The starting design is a helical minibinder that lies against a bacterial cytotoxin, making most of its contacts through its third helix.

Target: MVLNKYKLNLPHAVRNLIQKLHPDIKRKIRAALEMILENPTIGKALKEELEGLWSFRVGKFRIIYRVSGNKTLDIIAIGPRMNIYRETFYLVKKEN

Starting binder: MEKEILEKGKKIAEAYEKSGELDNEEGYKVLKELLKELGYPEFTEEETRHILQKFLIEYIVSDDVEAAAKYLEEVIEEVAKAKAQ

Computed backbone of the complex, before any changes:
Amino acid sequence: MVLNKYKLNLPHAVRNLIQKLHPDIKRKIRAALEMILENPTIGKALKEELEGLWSFRVGKFRIIYRVSGNKTLDIIAIGPRMNIYRETFYLVKKEN
Amino acid sequence: MEKEILEKGKKIAEAYEKSGELDNEEGYKVLKELLKELGYPEFTEEETRHILQKFLIEYIVSDDVEAAAKYLEEVIEEVAKAKAQ
Repeated sequence: MVLNKYKLNLPHAVRNLIQKLHPDIKRKIRAALEMILENPTIGKALKEELEGLWSFRVGKFRIIYRVSGNKTLDIIAIGPRMNIYRETFYLVKKEN
Repeated sequence: MEKEILEKGKKIAEAYEKSGELDNEEGYKVLKELLKELGYPEFTEEETRHILQKFLIEYIVSDDVEAAAKYLEEVIEEVAKAKAQ
């Protein structure tokens, strides 16, 4: 039996974005979140200014996440590939 | 789907809406009570929090507490089956 090893942290802004997506994309996002929670290393590790973050592909969308201490998986952003890395950069700067 | 599962699912969803956290103590306590009523008092805290998280992810994504409650029933059964092995 595989229990979730990580506690999901899902900001309200990310929840709101998910709820506006087409049902087909919502289902894919749900499946992706479960896969990431089971094994966070299935995404791609980001580099340079975004080092420490990961990206997982869902069609045209990306899920950006970070593995934190105490087995927490923080969803940083979900959005179209075209905008997501710039958006993520600004979000990370605001946290600091 | 059992009406108790839906009733408790609604309470768990409400607890999440109030706290903003998937792993919240009120939701955990409501789910623990549900598991006891369904005949699973032996589920561990780790198993219970696992079920809580899977339910709330479905609730958040679907925005449909009834669909999430149906999924909750499925996850409870999945854990129960795995424990019986």

Along that helix, the binder's His50 and Gln53 hydrogen-bond to the backbone of the target's N-terminal stretch, Lys54 and Glu58 form salt bridges, and Ile57, Ile60 and Val61 provide nonpolar packing. The first helix and the loop after it reach the target's Arg15, Lys7 and Leu8, while the fourth touches its Arg30 and Met1.

All structures and outcomes here come from computation, and none has been measured in an experiment. Each variant makes one or two replacements in the incumbent, the best binder so far, and is compared with it.

## Two tyrosines

What happens on changing tyrosine 59 to glutamine and tyrosine 71 to asparagine? Tyr59 only grazes the target's Arg15, while Tyr71 packs against its Arg30 and hydrogen-bonds to it.

The pair is predicted to weaken binding. No reliable bound arrangement emerges, so the new contacts are unknown. Losing the ring beside Arg30 may contribute.

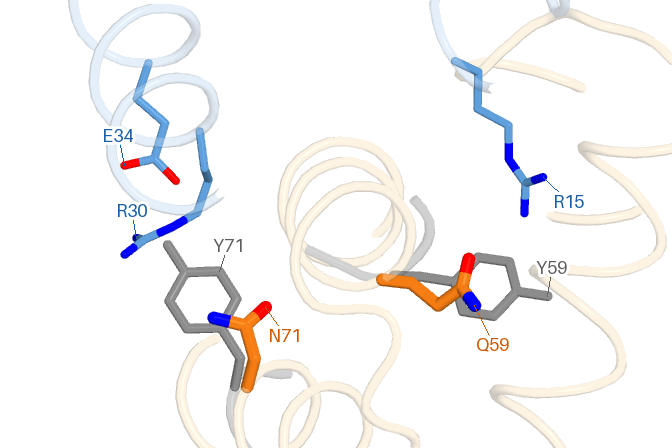
Tyrosine 71 to asparagine and tyrosine 59 to glutamine near the target's Arg15, Arg30 and Glu34, with old side chains gray, new ones orange and target residues blue. The close-ups each come from a single predicted structure, whose polar contacts are dashed; the text counts only contacts that most of the models share.

## The first helix and its loop

How does the binder take tyrosine 16 to glutamine with leucine 22 to methionine? Tyr16 rests on the target's Arg15, and Leu22 on its Leu8.

This variant is predicted to be harmful. Met22 still meets Leu8, and Gln16 hydrogen-bonds to Arg15. That bond may be a poor trade for a broad aromatic face, though the methionine could share the blame.

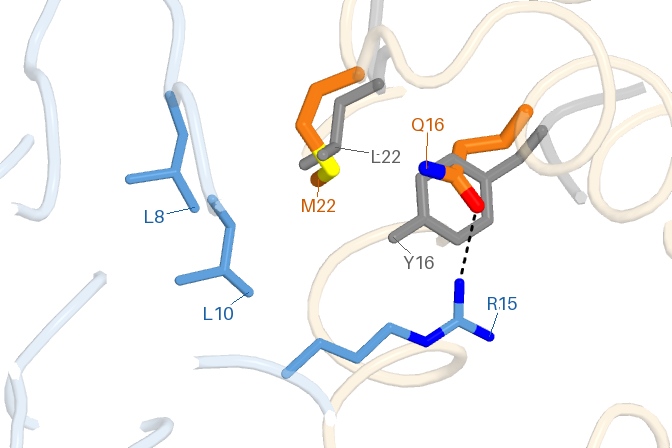
Leucine 22 to methionine and tyrosine 16 to glutamine, with the target's Leu8, Leu10 and Arg15.

## Less polar side chains

What about glutamate 47 to leucine and tyrosine 59 to phenylalanine? Glu47 lies against the target's Leu3, and Tyr59 skims its Arg15.

Binding is predicted to weaken. Leu47 leaves Leu3 and only brushes the target's Met1, while Phe59 remains marginal. The variant seems to shed polar groups without gaining packing.

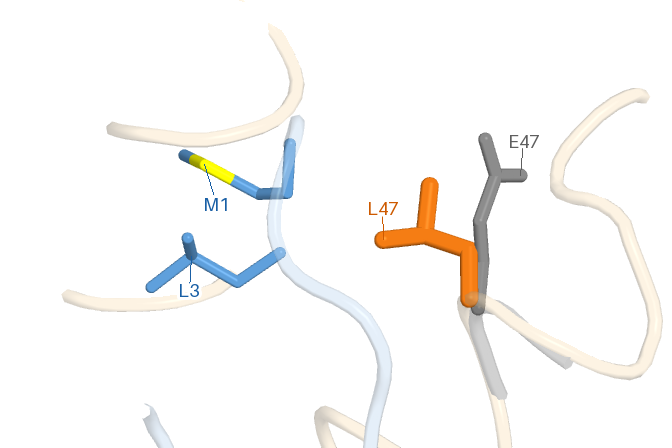
Glutamate 47 to leucine, beside the target's Met1 and Leu3.

## The middle of the third helix

What follows from glutamine 53 to methionine and lysine 54 to leucine? Gln53 hydrogen-bonds to the backbone of the target's Tyr6 and Leu8 and packs on the latter. Lys54 forms a salt bridge with the target's Glu34.

Together they are predicted to be very harmful, and the complex cannot be modelled with confidence. Neither new side chain can reproduce those polar bonds, which probably help hold the helix in register.

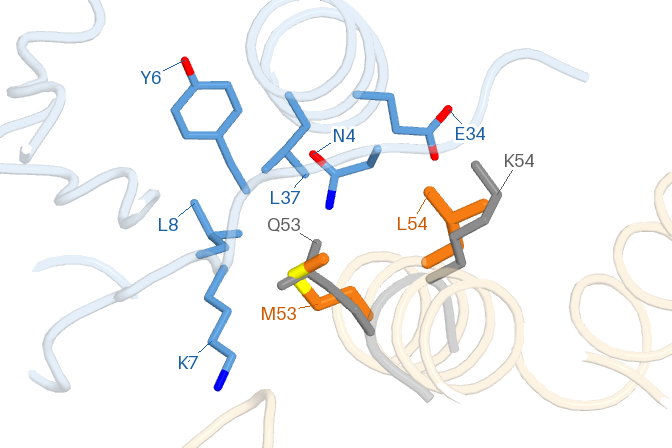
Glutamine 53 to methionine and lysine 54 to leucine, with the target's Tyr6, Leu8 and Glu34.

## A proline and an arginine

Where do leucine 22 to proline and tyrosine 71 to arginine lead? Leu22 contacts the target's Leu8, and Tyr71 leans on and hydrogen-bonds to its Arg30.

The combination is predicted to be harmless but no improvement, so the incumbent stays. Pro22 still packs on Leu8. Arg71 sits near the like-charged Arg30 but pairs with the target's Glu34, and the binder's Lys54 gains a salt bridge to the target's Glu38. Gains and losses may cancel.

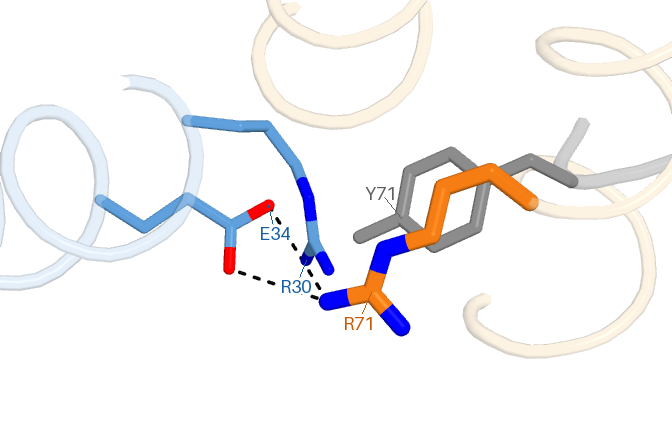
Tyrosine 71 to arginine, near the target's Arg30 and Glu34.

## One carbon fewer

Does changing isoleucine 57 to valine matter? Ile57 packs against the target's Leu8.

The replacement is predicted to weaken binding. Val57 hardly reaches the target's Leu8, Arg30 or Leu33, suggesting that isoleucine's extra carbon fills space the interface needs filled.

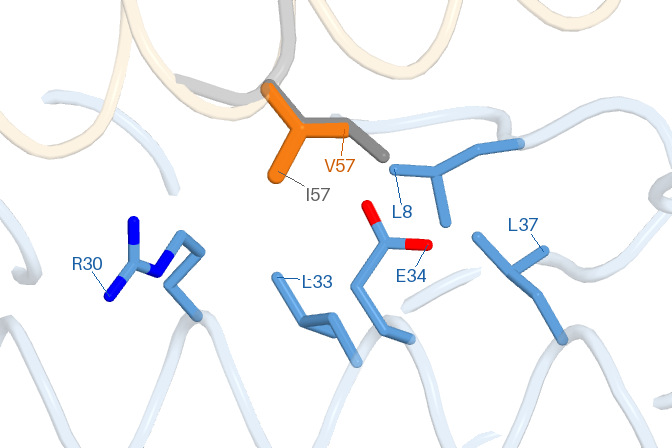
Isoleucine 57 to valine, among the target's Leu8, Arg30 and Leu33.

## A ring and an amide

How do leucine 22 to tyrosine and lysine 54 to glutamine fare? The leucine touches the target's Leu8, and the lysine pairs with its Glu34.

They are predicted to be harmful, with no trustworthy placement of the binder. Glutamine cannot form the salt bridge and tyrosine may crowd the loop, but their effects cannot be separated.

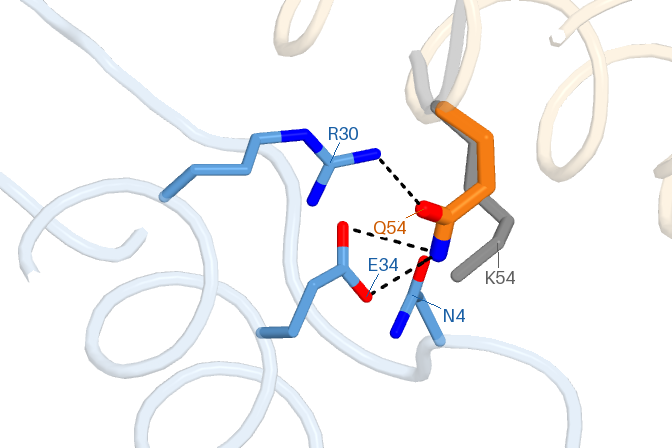
Lysine 54 to glutamine, with the target's Asn4, Arg30 and Glu34.

## Opposite ends of the binder

What comes of glutamate 17 to aspartate plus alanine 82 to proline? Glu17 makes a salt bridge with the target's Arg15, and Ala82 touches its Met1.

Weaker binding is predicted. Asp17 keeps the salt bridge, but Pro82 loses hold of Met1. Both new residues are poorer helix formers, which may be part of the cost.

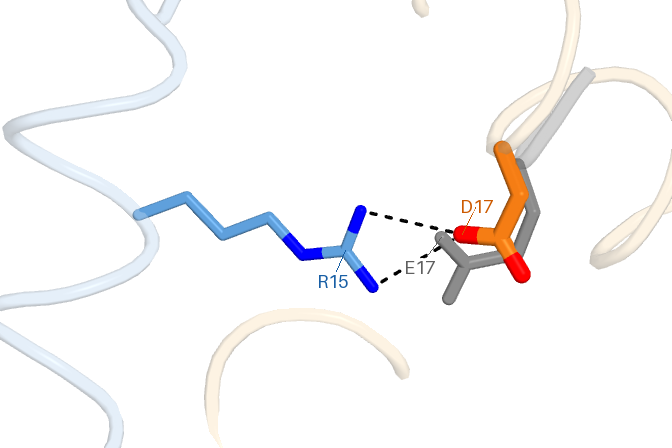
Glutamate 17 to aspartate, beside the target's Arg15.

## A charge in the loop

What does aspartate 23 to valine do? Asp23 packs against the target's Lys7 and forms a salt bridge with it.

This replacement is predicted to strengthen binding, and the variant becomes the incumbent. Val23 keeps the packing without the charge. Elsewhere, the binder's Ile57 gains contact with the target's Arg30 and Tyr71 hydrogen-bonds to the target's Glu34, while Glu46 slips from the target's Leu3. Salt bridges exposed to water are often worth little, so lysine's hydrocarbon stem may be the better thing to grip.

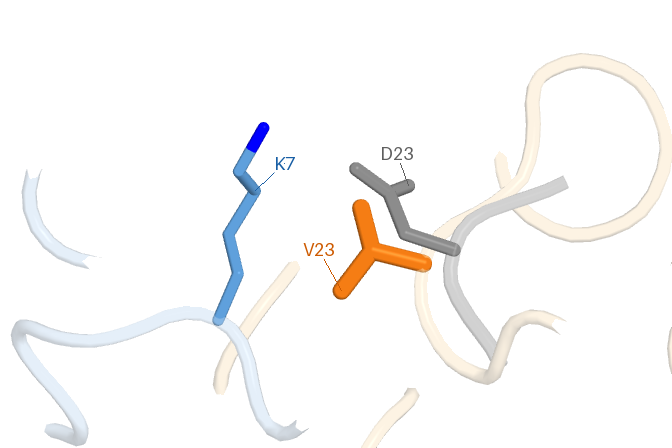
Aspartate 23 to valine, against the target's Lys7.

## Proline on its own

With Val23 now next door, what is the effect of leucine 22 to proline? Leu22 still sits on the target's Leu8.

It is predicted to weaken binding sharply. Pro22 scarcely touches Leu8, and the binder's His50 stops packing on the target's Asn4. Proline was tolerated alongside Asp23 and Arg71, so its cost appears to depend on the surrounding sequence.

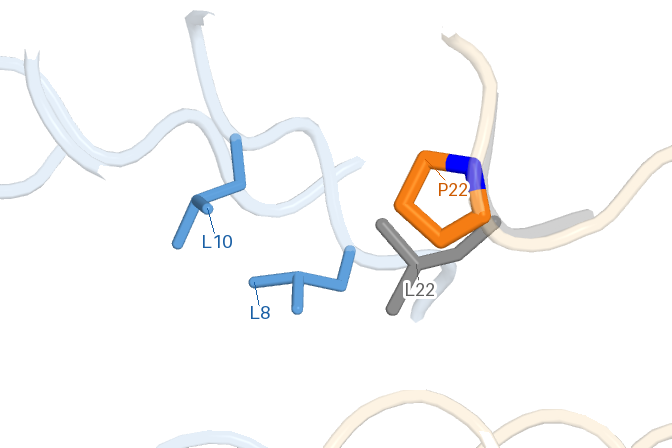
Leucine 22 to proline, near the target's Leu8 and Leu10.

## Both ends of the third helix

What results from glutamate 46 to leucine and valine 61 to phenylalanine? Glu46 now only skirts the target's Leu3 and Asn4, while Val61 packs on its Lys26 and Arg30.

The pair is predicted to be helpful, and both join Val23 in the new incumbent. Leu46 packs on Leu3, and Phe61 settles among the target's Ile18, Lys26, Ile29, Arg30 and Leu33. The binder's Ile60 gives up its contacts with the target's Arg15 and Gln19, and Tyr71 loses its bond to the target's Glu34. Better nonpolar packing probably outweighs these losses, though neither replacement can be credited alone.

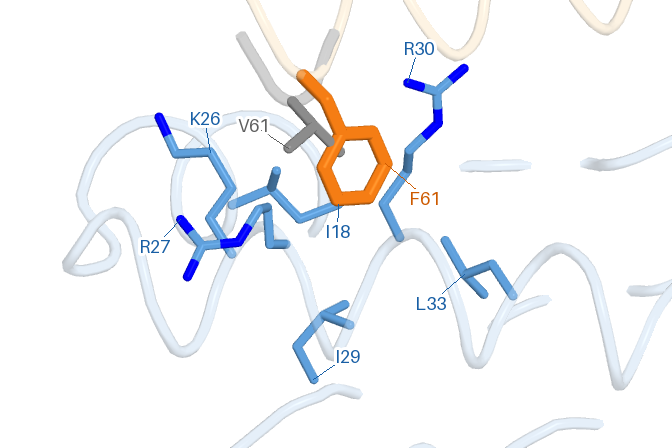
Valine 61 to phenylalanine, surrounded by the target's Ile18, Lys26, Ile29, Arg30 and Leu33.

## Two peripheral charges

How does the incumbent respond to lysine 29 to glutamine and aspartate 63 to glycine? Lys29 has no lasting contact with the target, and Asp63 by now just brushes the target's Gln19.

The variant is predicted to be harmless, though it earns no promotion. Neither new residue engages the target, and there was apparently little to lose.

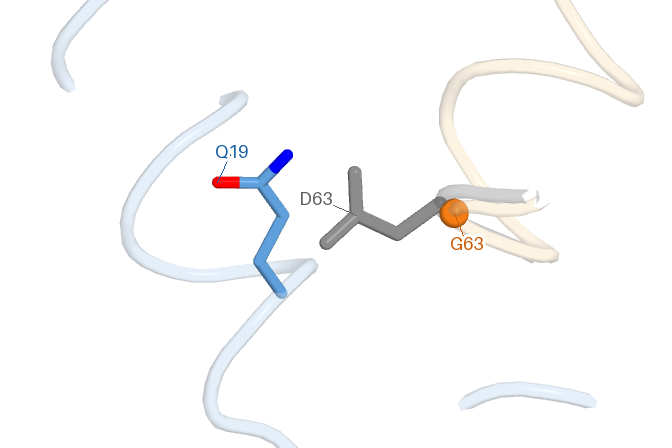
Aspartate 63 to glycine, near the target's Gln19.

## Charges around an arginine

What if the changes are tyrosine 16 to aspartate and tyrosine 59 to lysine? Tyr16 packs on the target's Arg15, which Tyr59 touches only lightly.

These are predicted to be harmful. Asp16 forms a salt bridge with Arg15, but the binder's Glu17 loses its own, and Lys59 makes no stable contact. Despite new backbone hydrogen bonds nearby, the result may amount to moving a salt bridge while sacrificing aromatic packing.

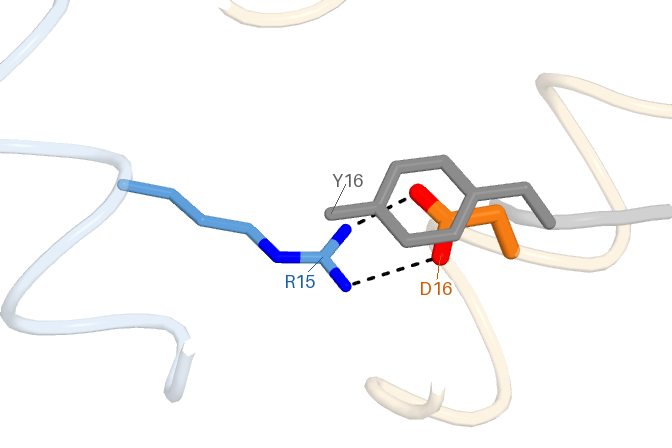
Tyrosine 16 to aspartate, beside the target's Arg15.

## Glycine on its own

What does aspartate 63 to glycine do alone? Asp63 has only glancing contact with the target's Gln19.

Predicted binding is essentially unchanged, and the incumbent stands. Gly63 does not engage the target, supporting the idea that this side chain contributes little.

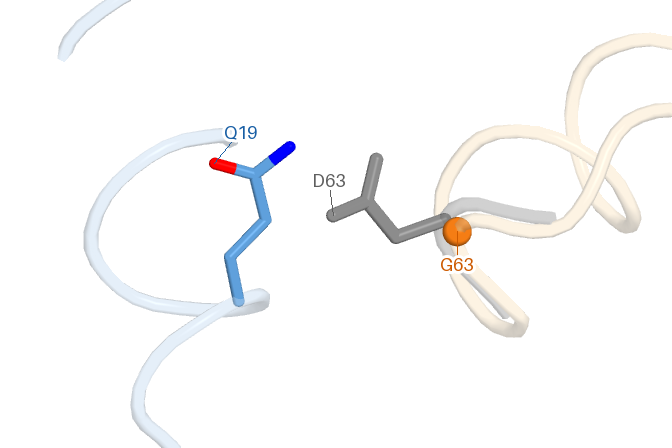
Aspartate 63 to glycine as a single replacement, with the target's Gln19.

## The fourth helix

How about tyrosine 71 to serine? In this incumbent, Tyr71 only just reaches the target's Arg30.

The replacement is predicted to weaken binding. Ser71 makes no sustained contact, but losing so faint a touch hardly explains the result. A large side chain here may help support the binder's own helices.

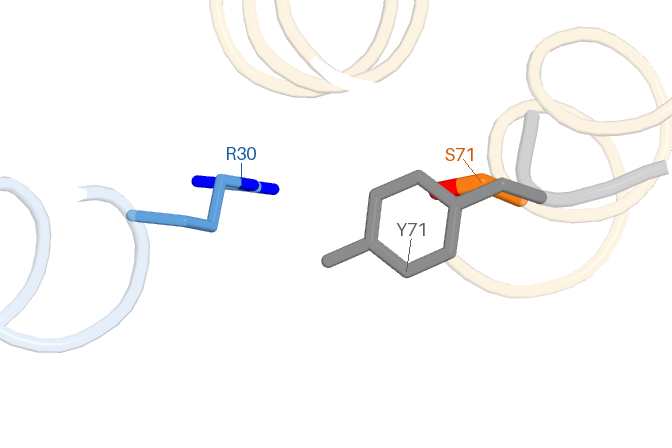
Tyrosine 71 to serine, near the target's Arg30.

## Two glutamates

What is the effect of glutamate 17 to aspartate with glutamate 47 to lysine? Glu17 pairs with the target's Arg15, and Glu47 packs on its Leu3.

This combination is predicted to be harmful. Both contacts survive, and the backbone of Asp17 adds a hydrogen bond to the target's His12, so the contacts leave the decline unexplained.

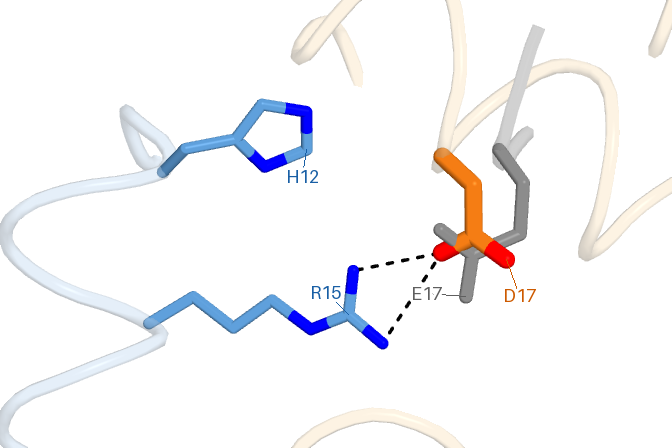
Glutamate 17 to aspartate, with the target's His12 and Arg15.

## The second helix

Does leucine 31 to alanine make a difference? Leu31 has no persistent contact with the target.

The change is predicted to be neutral and is not kept. Ala31 also stays clear of the target, which probably explains the indifference.

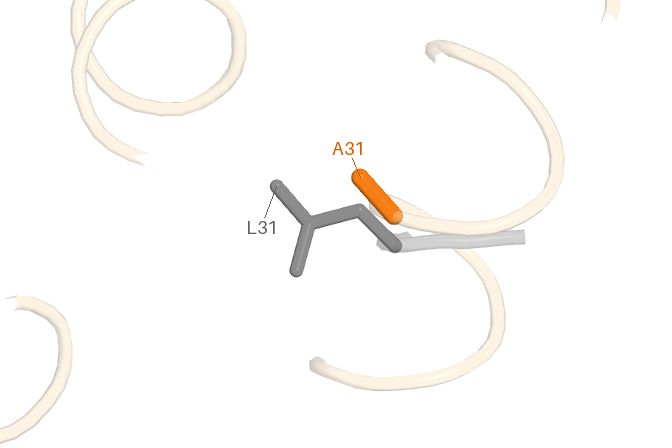
Leucine 31 to alanine, with no target residue close enough to draw.

## Adding a hydroxyl

What happens with phenylalanine 61 to tyrosine? Phe61 nestles among the target's Ile18, Lys26, Ile29, Arg30 and Leu33.

Binding is predicted to weaken. Tyr61 gains hydrogen bonds to Lys26 and the backbone of Arg30 but no longer packs on Ile29. Burying a hydroxyl in this largely nonpolar pocket probably costs more than those bonds repay.

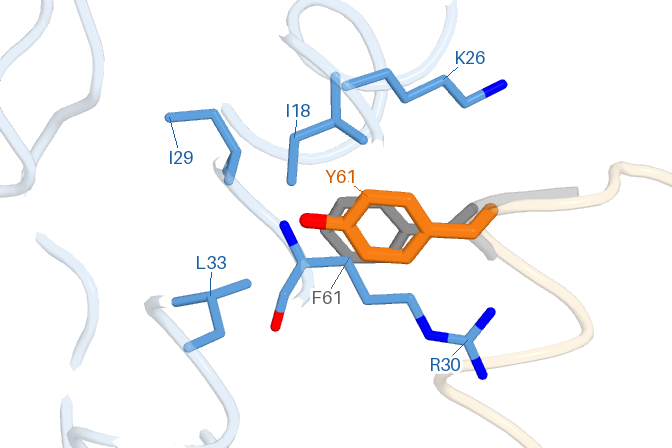
Phenylalanine 61 to tyrosine, among the target's Ile18, Lys26, Ile29, Arg30 and Leu33.

## The first and second helices

And lysine 18 to arginine together with leucine 31 to alanine? Neither original residue has a steady hold on the target.

The pair is predicted to be harmless, with no gain to carry forward. The new side chains likewise remain off the interface, the likely reason so little changes.

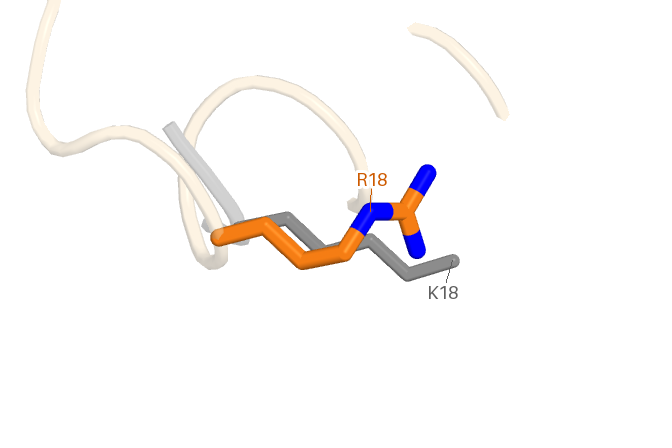
Lysine 18 to arginine, with no target residue near enough to show.

## What the target wants

The best design overall carries aspartate 23 to valine, glutamate 46 to leucine and valine 61 to phenylalanine. It is predicted to bind far more strongly than the start, with a confidently modelled interface.

Final binder: MEKEILEKGKKIAEAYEKSGELVNEEGYKVLKELLKELGYPEFTELETRHILQKFLIEYIFSDDVEAAAKYLEEVIEEVAKAKAQ

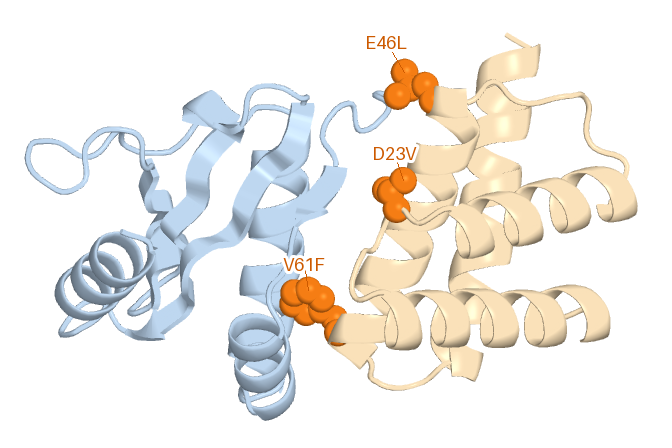
The whole final complex, with the target pale blue, the binder pale orange and side chains that differ from the start as orange spheres.

The predictions favor nonpolar side chains that fit closely: valine at binder position 23 against the target's Lys7, leucine at 22 and isoleucine at 57 against its Leu8, leucine at 46 on its Leu3, and phenylalanine at 61 in the pocket lined by its Ile18, Ile29 and Leu33.

They also favor keeping the binder's Gln53 for bonds to the target's backbone, Lys54 opposite the target's Glu34, and Tyr16 and Glu17 at the target's Arg15, although these were only ever changed in pairs. Position 71 appears to need a large side chain, while 18, 29, 31 and 63 tolerate the replacements tried.

The predictions argue against shortening Ile57, adding a hydroxyl to Phe61, placing proline at 22 beside Val23, or stripping the polar groups from 53 and 54 together. On this surface, an extra hydrogen bond or salt bridge seems a poor bargain when it costs good packing.